The target was a phage tail assembly protein from Moraxellaceae.

Target sequence: MSNQNQNTANPTHLVAEQLNTHTMIVLKFPIKNGLGETVSELKMRRAKVGDLRTVGQMKNEMEQELALFACLTGLVPEDLDLLDTADYKQIQDTFRKFSE

Starting nanobody (VHH), numbered sequentially along the chain: QLQLVESGGGLVQAGGSLRLSCTASGRTGSMGWFRQGPGKEREFVALIIIKYGYITYADSVKGRFTISRDNAKNTLYLQMNSLKSEDTAVYYCAADREIFKDEFKYKYWGKGTRVTVSS

Predicted complex (target, then binder):
């Protein structure tokens, strides 16, 4: 399952630790992604310094935020545009709670 | 223009603790601590995104250093515990008005405060 196709090493305990760091967000208003699949929940991970560096190169705060949240939830920014504002607020609140 | 004033540096024995302060003269979107050890390049230590209260640390200090902020005083703190000789450096406060910023492109920097950890 966790086998990587690029190189040989893939420590199993790292995969388990990644699962423990995600927060589940249940969407109030499911969306359809670019593949036509219904998305009713998101898994959101914590941001790393590299994520902040990458999005920090963009000129617009809204674009920076959308790019960051897309990266953390595994969506593309265009999919985030489809979210109800209540569900977008859930993502913002989850990000805020990561500092607790 | 945004000004940053650091304080709290000094000489401390290994295993000891020290708290740095940085006061900003105006609004900040993000603030952080950086350091430059003897003969080394400047490196990231910790940052906070003010809008979200989101904090992240360099791996080398995680668990030993704690960043916190007093919003009323526009002051960022760095509590440094379990200090090691490799923590010896000039510590810089930095800030930007943008909330998401490449840590090497922060626009405003303090003059730095020296921390020396003796063995």
């Amino acid at each position: 399952m966790s086998n990587q196709n690029q190189n040989t090493a893939n420590p199993t305990h790292l995969v388990a630790e990644q699962l423990n760091t995600h927060t589940m967000i249940v969407l109030k208003f499911p969306i359809k992604n670019g593949l036509g699949e219904t998305v009713s929940e998101l898994k959101m991970r914590r941001a790393k310094v590299g994520d902040l560096r990458t999005v920090g190169q963009m000129k617009n705060e809204m674009e920076q935020e959308l790019a960051l949240f897309a990266c953390l939830t595994g969506l593309v920014p265009e999919d985030l545009d489809l979210l109800d504002t209540a569900d977008y607020k859930q993502i913002q609140d989850t990000f805020r709670k990561f500092s607790e | 223009q945004l000004q940053l004033v650091e304080s709290g540096g000094g000489l401390v024995q290994a295993g000891g603790s020290l708290r740095l302060s940085c006061t900003a003269s105006g609004r900040t979107g993000s603030m952080g601590w950086f350091r430059q050890g003897p003969g080394k390049e400047r490196e990231f230590v910790a940052l906070i995104i003010i809008k979200y209260g989101y904090i992240t640390y360099a791996d080398s200090v995680k668990g030993r250093f704690t960043i916190s902020r007093d919003n009323a005083k526009n002051t960022l703190y760095l509590q440094m515990n379990s200090l090691k000789s490799e923590d010896t450096a000039v510590y810089y406060c930095a800030a930007d008005r943008e909330i998401f910023k490449d840590e090497f492109k922060y626009k405003y920097w303090g003059k730095g405060t020296r921390v020396t950890v003796s063995s």

All structures were predicted, and every binding outcome was computed from their interfaces rather than measured.

E103->P made predicted binding far stronger than that of the starting nanobody. The glutamate had formed a salt bridge with target R53, whereas proline lay against target V49. Binder Y52 also reached target F69, and the backbone of binder I55 gained a hydrogen bond to target R46, although binder F104 left target R53. A compact, nonpolar ring that restricts the loop may have suited this spot better than a flexible, charged side chain. This mutant became the reference, the best design so far and the basis for further replacements.

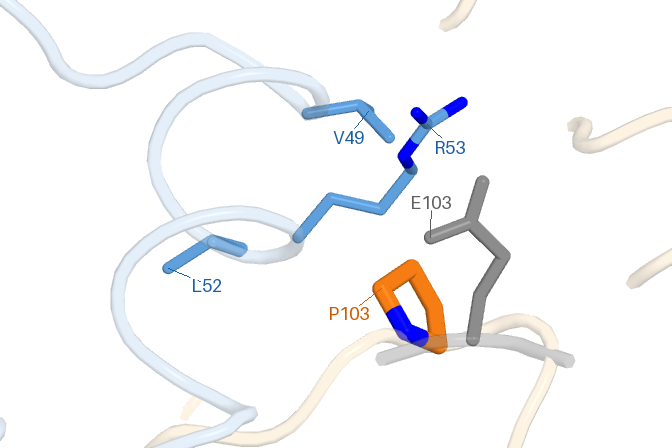
E103->P beside target V49, L52 and R53, with the old side chain in gray, the new one in orange and target residues in blue. In every panel, a dashed line is a polar contact in that particular model; only those that persist from model to model count as bonds in the text.

When K107->A was introduced, the modelled complex was about as tight as the reference. Neither lysine nor alanine made a lasting contact with the target, so removing the long, positive side chain presumably cost the interface little. The replacement was not retained.

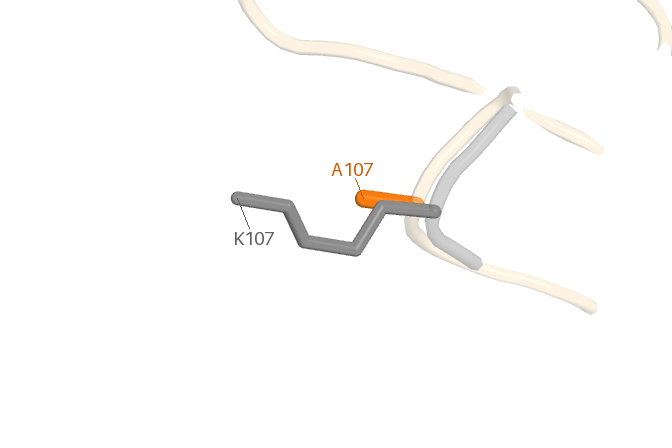
K107->A, with no target residue near enough to be drawn.

The Y54->F mutant was dropped, as it was predicted to bind worse. Phenylalanine still rested against target A47, F95 and F98, and its backbone bonded to target S99, but it lacked the hydroxyl that had hydrogen-bonded to the backbone of target A47. Binder F104 returned to target R53, while binder I49, Y52 and I55 lost contact with target F95, F69 and R46, respectively. A polar link to the target backbone appeared to help seat this stretch of the nanobody.

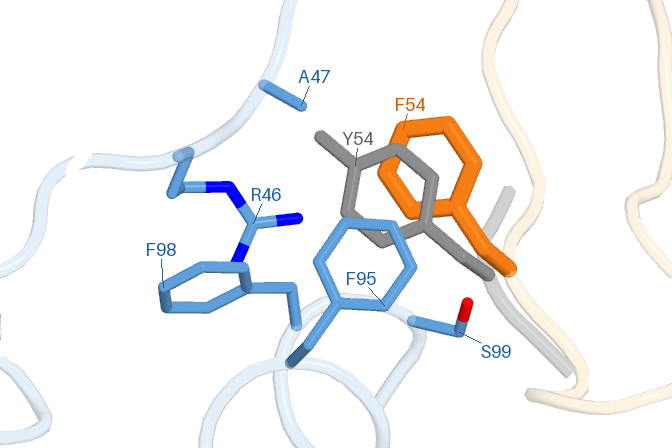
Y54->F among target R46, A47, F95, F98 and S99.

Versus the reference, D102->L bound far worse in the predictions. Aspartate had lain against target R53, and leucine kept that contact while adding target V49. However, binder L47 and I49 both parted from target L52, and binder Y52 from target F69. The larger, hydrophobic side chain may have disturbed the neighbouring packing, and it also removed a negative charge from beside an arginine.

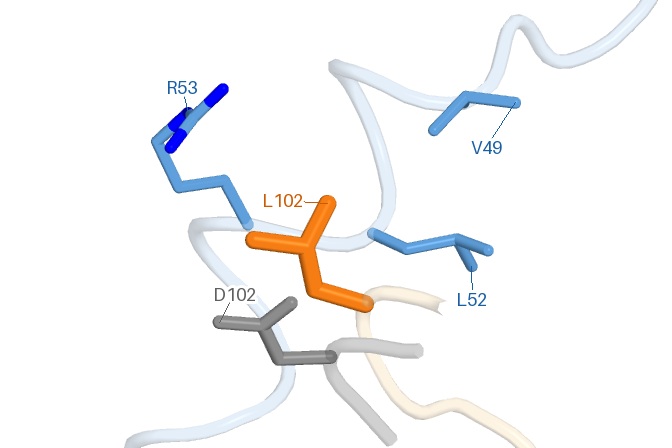
D102->L with target V49, L52 and R53.

I99->R probably left the nanobody binding about as tightly, according to the prediction. Isoleucine had simply leaned on target E61, whereas arginine added a salt bridge and a backbone hydrogen bond to it. Meanwhile, binder I49 lost target L52, and the backbone of binder F100 lost its bond to target Q64. These changes may have cancelled out, and exposed salt bridges often yield little because both charges are already well hydrated. The reference stood.

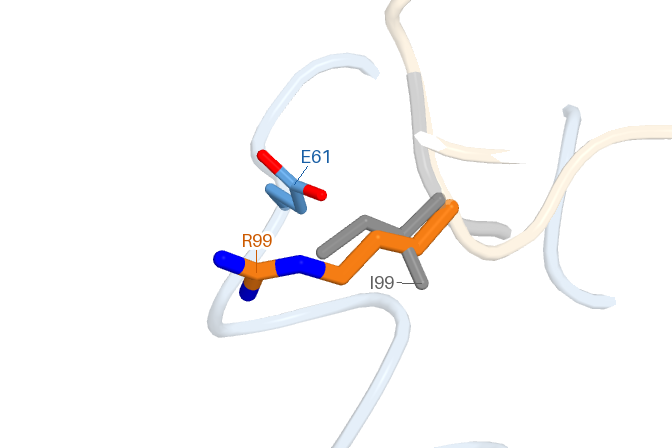
I99->R next to target E61.

D102->Q made computed binding weaker. Glutamine remained against target R53 and extended to target G56, and binder P103 picked up target L52, but the backbone bond from binder F100 to target Q64 disappeared. As with leucine, additional contact did not compensate for replacing aspartate, which suggested a preference for a short, acidic side chain near target R53. Aspartate was kept.

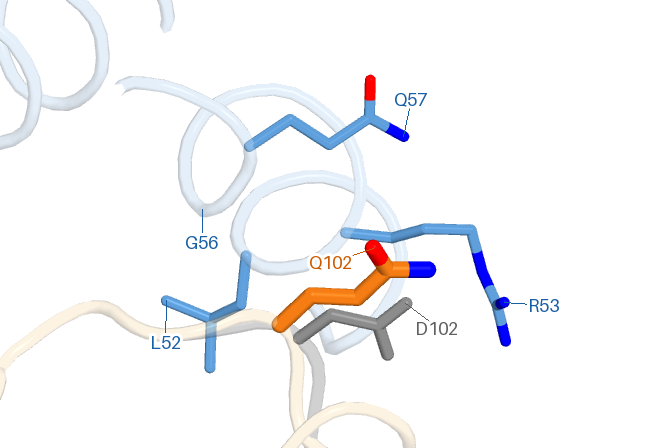
D102->Q with target L52, R53, G56 and Q57.

With G53->H introduced, the predicted strength of the complex was essentially unchanged. The glycine backbone had hydrogen-bonded to target S99, which histidine only grazed, and binder F100 again lost its backbone bond to target Q64. The site evidently had room for a larger residue, though the contacts did not explain why these losses went unpenalized. Glycine stayed in the reference.

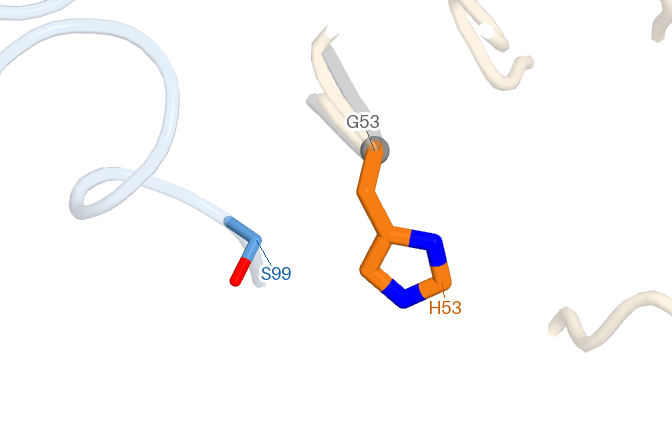
G53->H next to target S99.

The F100->Y mutant was kept, since it was predicted to bind the target better. Phenylalanine had sat among target Q64, E65, L68 and F95, with a backbone hydrogen bond to Q64. Tyrosine preserved all of this except the F95 contact, reached target E61 and formed a hydrogen bond with target E65. Binder Y54 also settled against target R46. The hydroxyl plausibly gave the acidic side of this helix a polar partner while the ring continued to cover its nonpolar surface. This mutant became the reference.

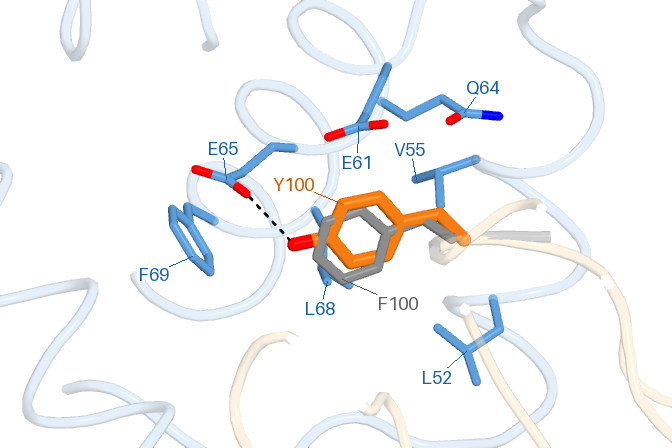
F100->Y among target L52, V55, E61, Q64, E65, L68 and F69.

Against the new reference, Y52->L was computed to bind far worse. Tyrosine had hydrogen-bonded to target E65 and Q92 while fitting against those residues and target F69, F95 and R96. With leucine, the nanobody could not be placed reliably on the target, so no new contacts could be assigned. A shorter aliphatic side chain presumably could not serve a site that took both a broad ring and a polar tip.

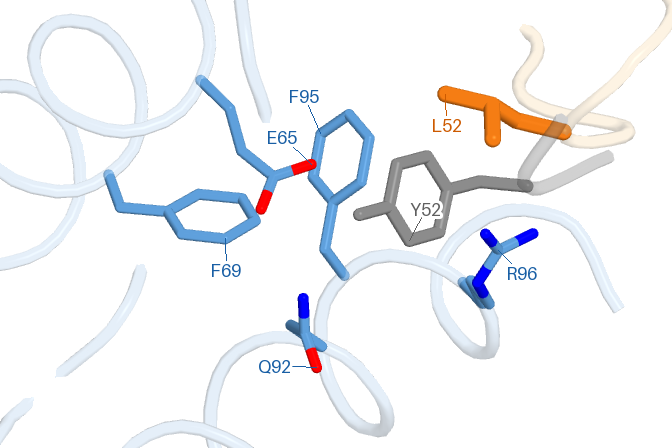
Y52->L with target E65, F69, Q92, F95 and R96.

Y100->E + P103->I was expected to leave the nanobody binding much less tightly. In the reference, binder Y100 had covered target E61, Q64, E65 and L68, and binder P103 had touched target V49, but the mutant yielded no trustworthy arrangement of the complex. Glutamate would bring a negative charge close to the target's glutamates, and isoleucine would release the backbone restraint of proline. Either could have contributed, and neither was carried forward.

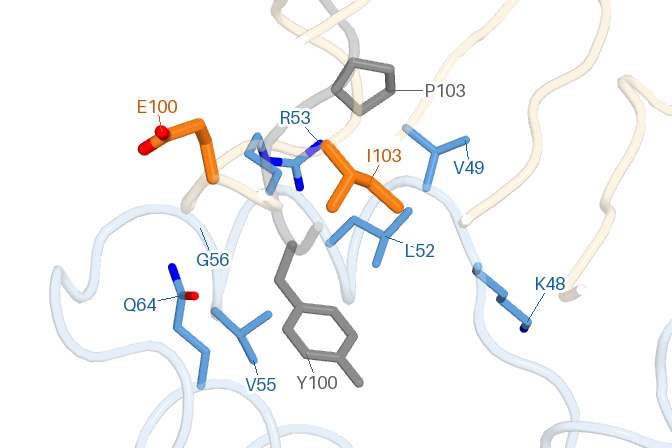
Y100->E + P103->I laid onto the reference pose, with target K48, V49, L52, R53, V55, G56 and Q64.

Y52->N + Y54->D made predicted binding far weaker. Together, the tyrosines had covered a largely hydrophobic surface that included target F69, F95 and F98, while hydrogen-bonding to target E65, Q92 and the A47 backbone. The mutant's position on the target was uncertain. Small polar side chains were probably poor partners for this aromatic patch, although the cost of each replacement could not be separated.

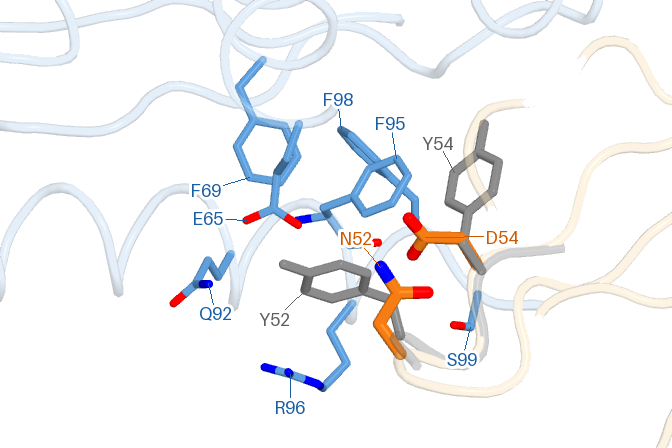
Y52->N + Y54->D superimposed on the reference pose, with target E65, F69, Q92, F95, R96, F98 and S99.

When K101->A was introduced, the computed complex was neither appreciably tighter nor weaker. Lysine and alanine alike only brushed target L52 and G56. Nearby, binder P103 shifted from target V49 to target L52, binder F104 took over the V49 contact, and binder Y100 lost its backbone bond to target Q64. The lysine seemed to contribute little, but its removal brought no advantage and was not adopted.

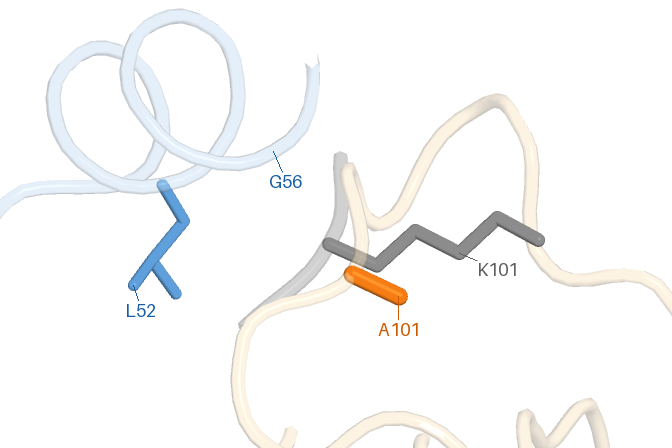
K101->A near target L52 and G56.

The K101->T + P103->L mutant was discarded, its predicted binding being far worse. Threonine stayed at the fringe of target L52 and G56, and leucine met target V49 as proline had. Further away, target R46 lost both its packing with binder Y54 and its hydrogen bond to the backbone of binder I55. Because position 101 had tolerated alanine, loss of the rigid proline was a plausible cause, but an effect of threonine could not be excluded.

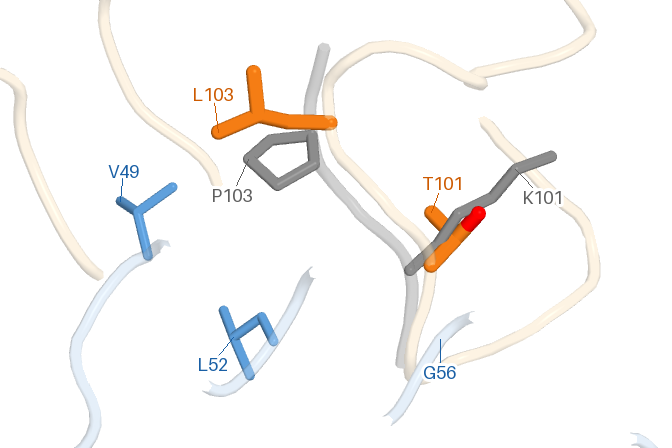
K101->T + P103->L with target V49, L52 and G56.

Versus the reference, I99->F bound about equally well in the model. Phenylalanine lay against target E61 just as isoleucine had, and no other contact changed. The larger ring found no additional partner, which may explain why it offered no benefit. The reference was unchanged.

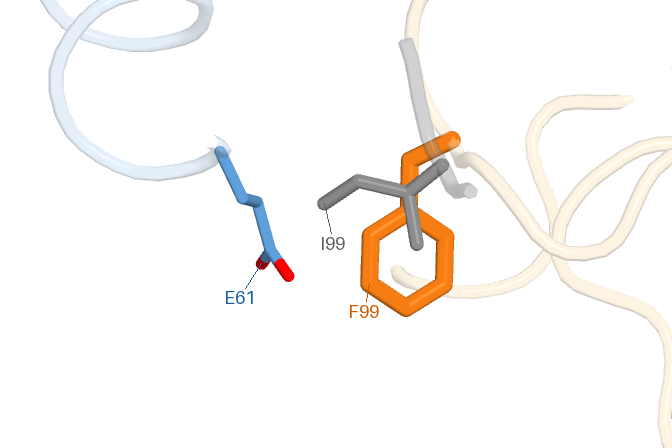
I99->F beside target E61.

Judging by the prediction, I55->T + I99->L probably left the nanobody binding more tightly. Threonine retained the backbone hydrogen bond to target R46 and engaged target S99 through both its backbone and its side chain. Leucine reproduced the contact of isoleucine with target E61. The visible gain therefore lay at binder position 55, where a small hydroxyl-bearing residue was a natural match for serine, but neither replacement was tested alone. Both were carried into the new reference.

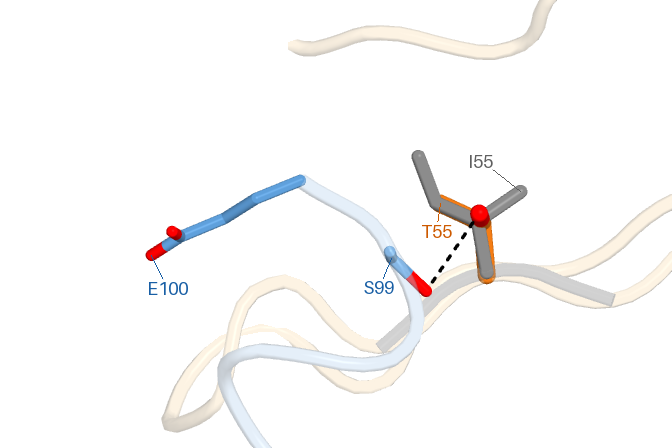
I55->T beside target S99 and E100.

Y54->T + T55->I made little difference to modelled binding. Threonine at position 54 gave up target R46 and A47 but stayed against target F95 and F98, hydrogen-bonding to the F95 backbone. Isoleucine at position 55 kept the backbone bond to target R46, exchanged hydrogen bonding with target S99 for packing, and paired its backbone with that of target F98. Binder T56 now bonded to the backbone of target A47, and binder Y100 reached target F95. This reorganized network apparently compensated for the lost ring, but the reference was retained.

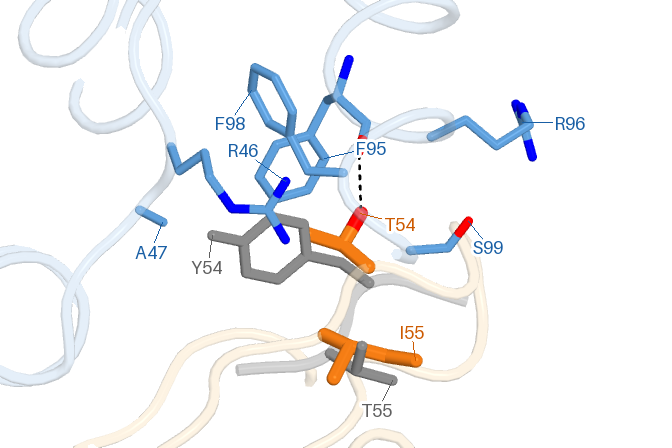
Y54->T + T55->I among target R46, A47, F95, R96, F98 and S99.

When Y52->F + Y54->F was introduced, the complex was predicted to be far weaker. Both rings remained on the aromatic patch around target F95, but the hydrogen bonds from binder position 52 to target E65 and Q92 were gone, as was that from position 54 to the target A47 backbone. Binder T55 also lost its bonds to target S99, and binder Y100 its backbone bond to target Q64. Aromatic packing alone thus seemed insufficient, in agreement with the earlier Y54->F mutant, although the share due to position 52 was not isolated.

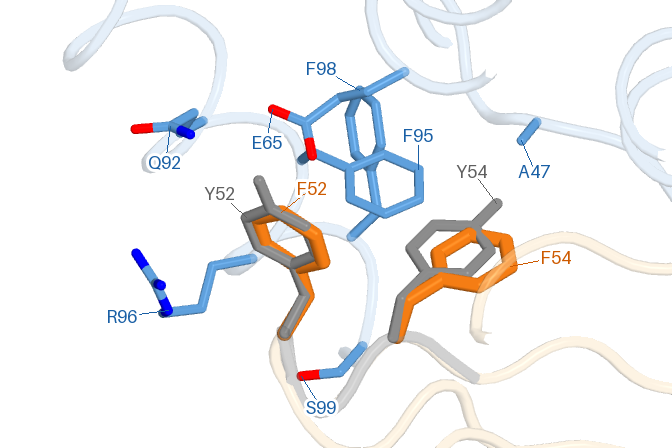
Y52->F + Y54->F with target A47, E65, Q92, F95, R96, F98 and S99.

The Y100->F + D102->S mutant was dropped, with far worse computed binding. Phenylalanine lay against target Q64, E65, L68 and F95, but no longer touched target E61 or hydrogen-bonded to Q64 and E65. Serine stayed beside target R53 without offering a complementary charge. Binder Y54 lost target R46, while binder E98 gained a hydrogen bond to target Q64. The result fitted the earlier preferences for tyrosine and aspartate at these positions, and both replacements may have contributed.

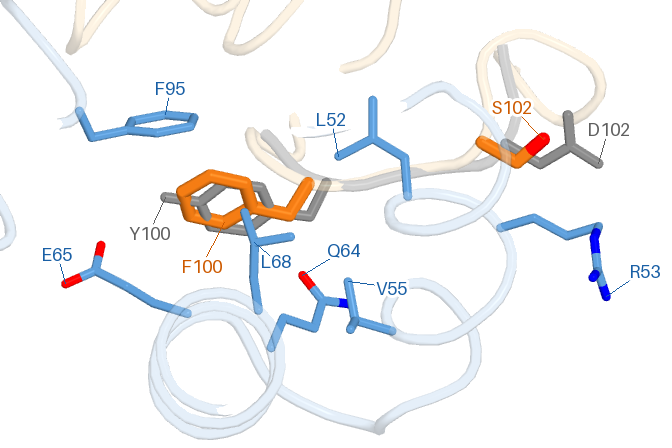
Y100->F + D102->S with target L52, R53, V55, Q64, E65, L68 and F95.

The best design overall carried I55->T + I99->L + F100->Y + E103->P and was predicted to bind far better than the starting nanobody, with a confidently modelled interface.

Final sequence: QLQLVESGGGLVQAGGSLRLSCTASGRTGSMGWFRQGPGKEREFVALIIIKYGYTTYADSVKGRFTISRDNAKNTLYLQMNSLKSEDTAVYYCAADRELYKDPFKYKYWGKGTRVTVSS

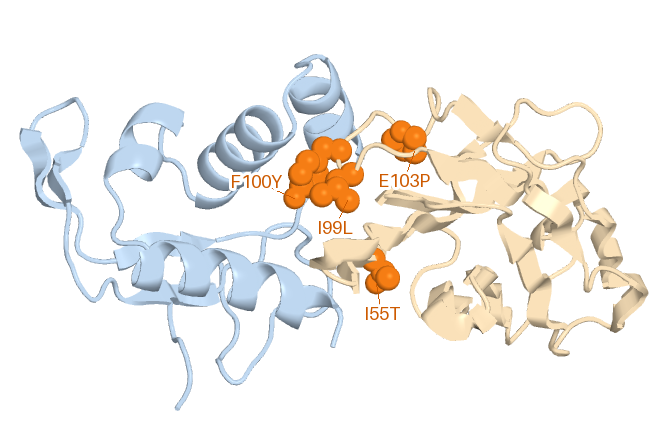
The whole final complex, with the target in pale blue, the binder in pale orange and the side chains that differ from the start as orange spheres.

Taken together, the predictions favored a binder that covered the target's hydrophobic helical surface while hydrogen-bonding to the polar groups around it. Tyrosines carried much of this interface. Binder Y52 lay on target F95 and R96 and bonded to E65 and Q92, binder Y100 lay along target E61, Q64 and L68 and bonded to E65, and binder Y54 covered target F95 and F98 while bonding to the A47 backbone. The predictions also favored proline at binder position 103, against target V49, and aspartate at 102, beside target R53. Threonine at binder position 55, facing target S99, was favored in combination with leucine at 99. Binder F44, L47 and I49, which were never varied, supplied nonpolar cover for target V49 and L52.

Binder positions 53, 99, 101 and 107 tolerated the single replacements tried, without predicted gain. The changes to avoid were exchanging the interface tyrosines for phenylalanine, placing leucine at 52, and substituting a neutral residue for D102. Paired replacements that removed P103, or put an acidic residue at 54 or 100, were also strongly disfavored. The ring at position 54 was dispensable only in a mutant where threonine and its neighbours formed other hydrogen bonds to the target backbone.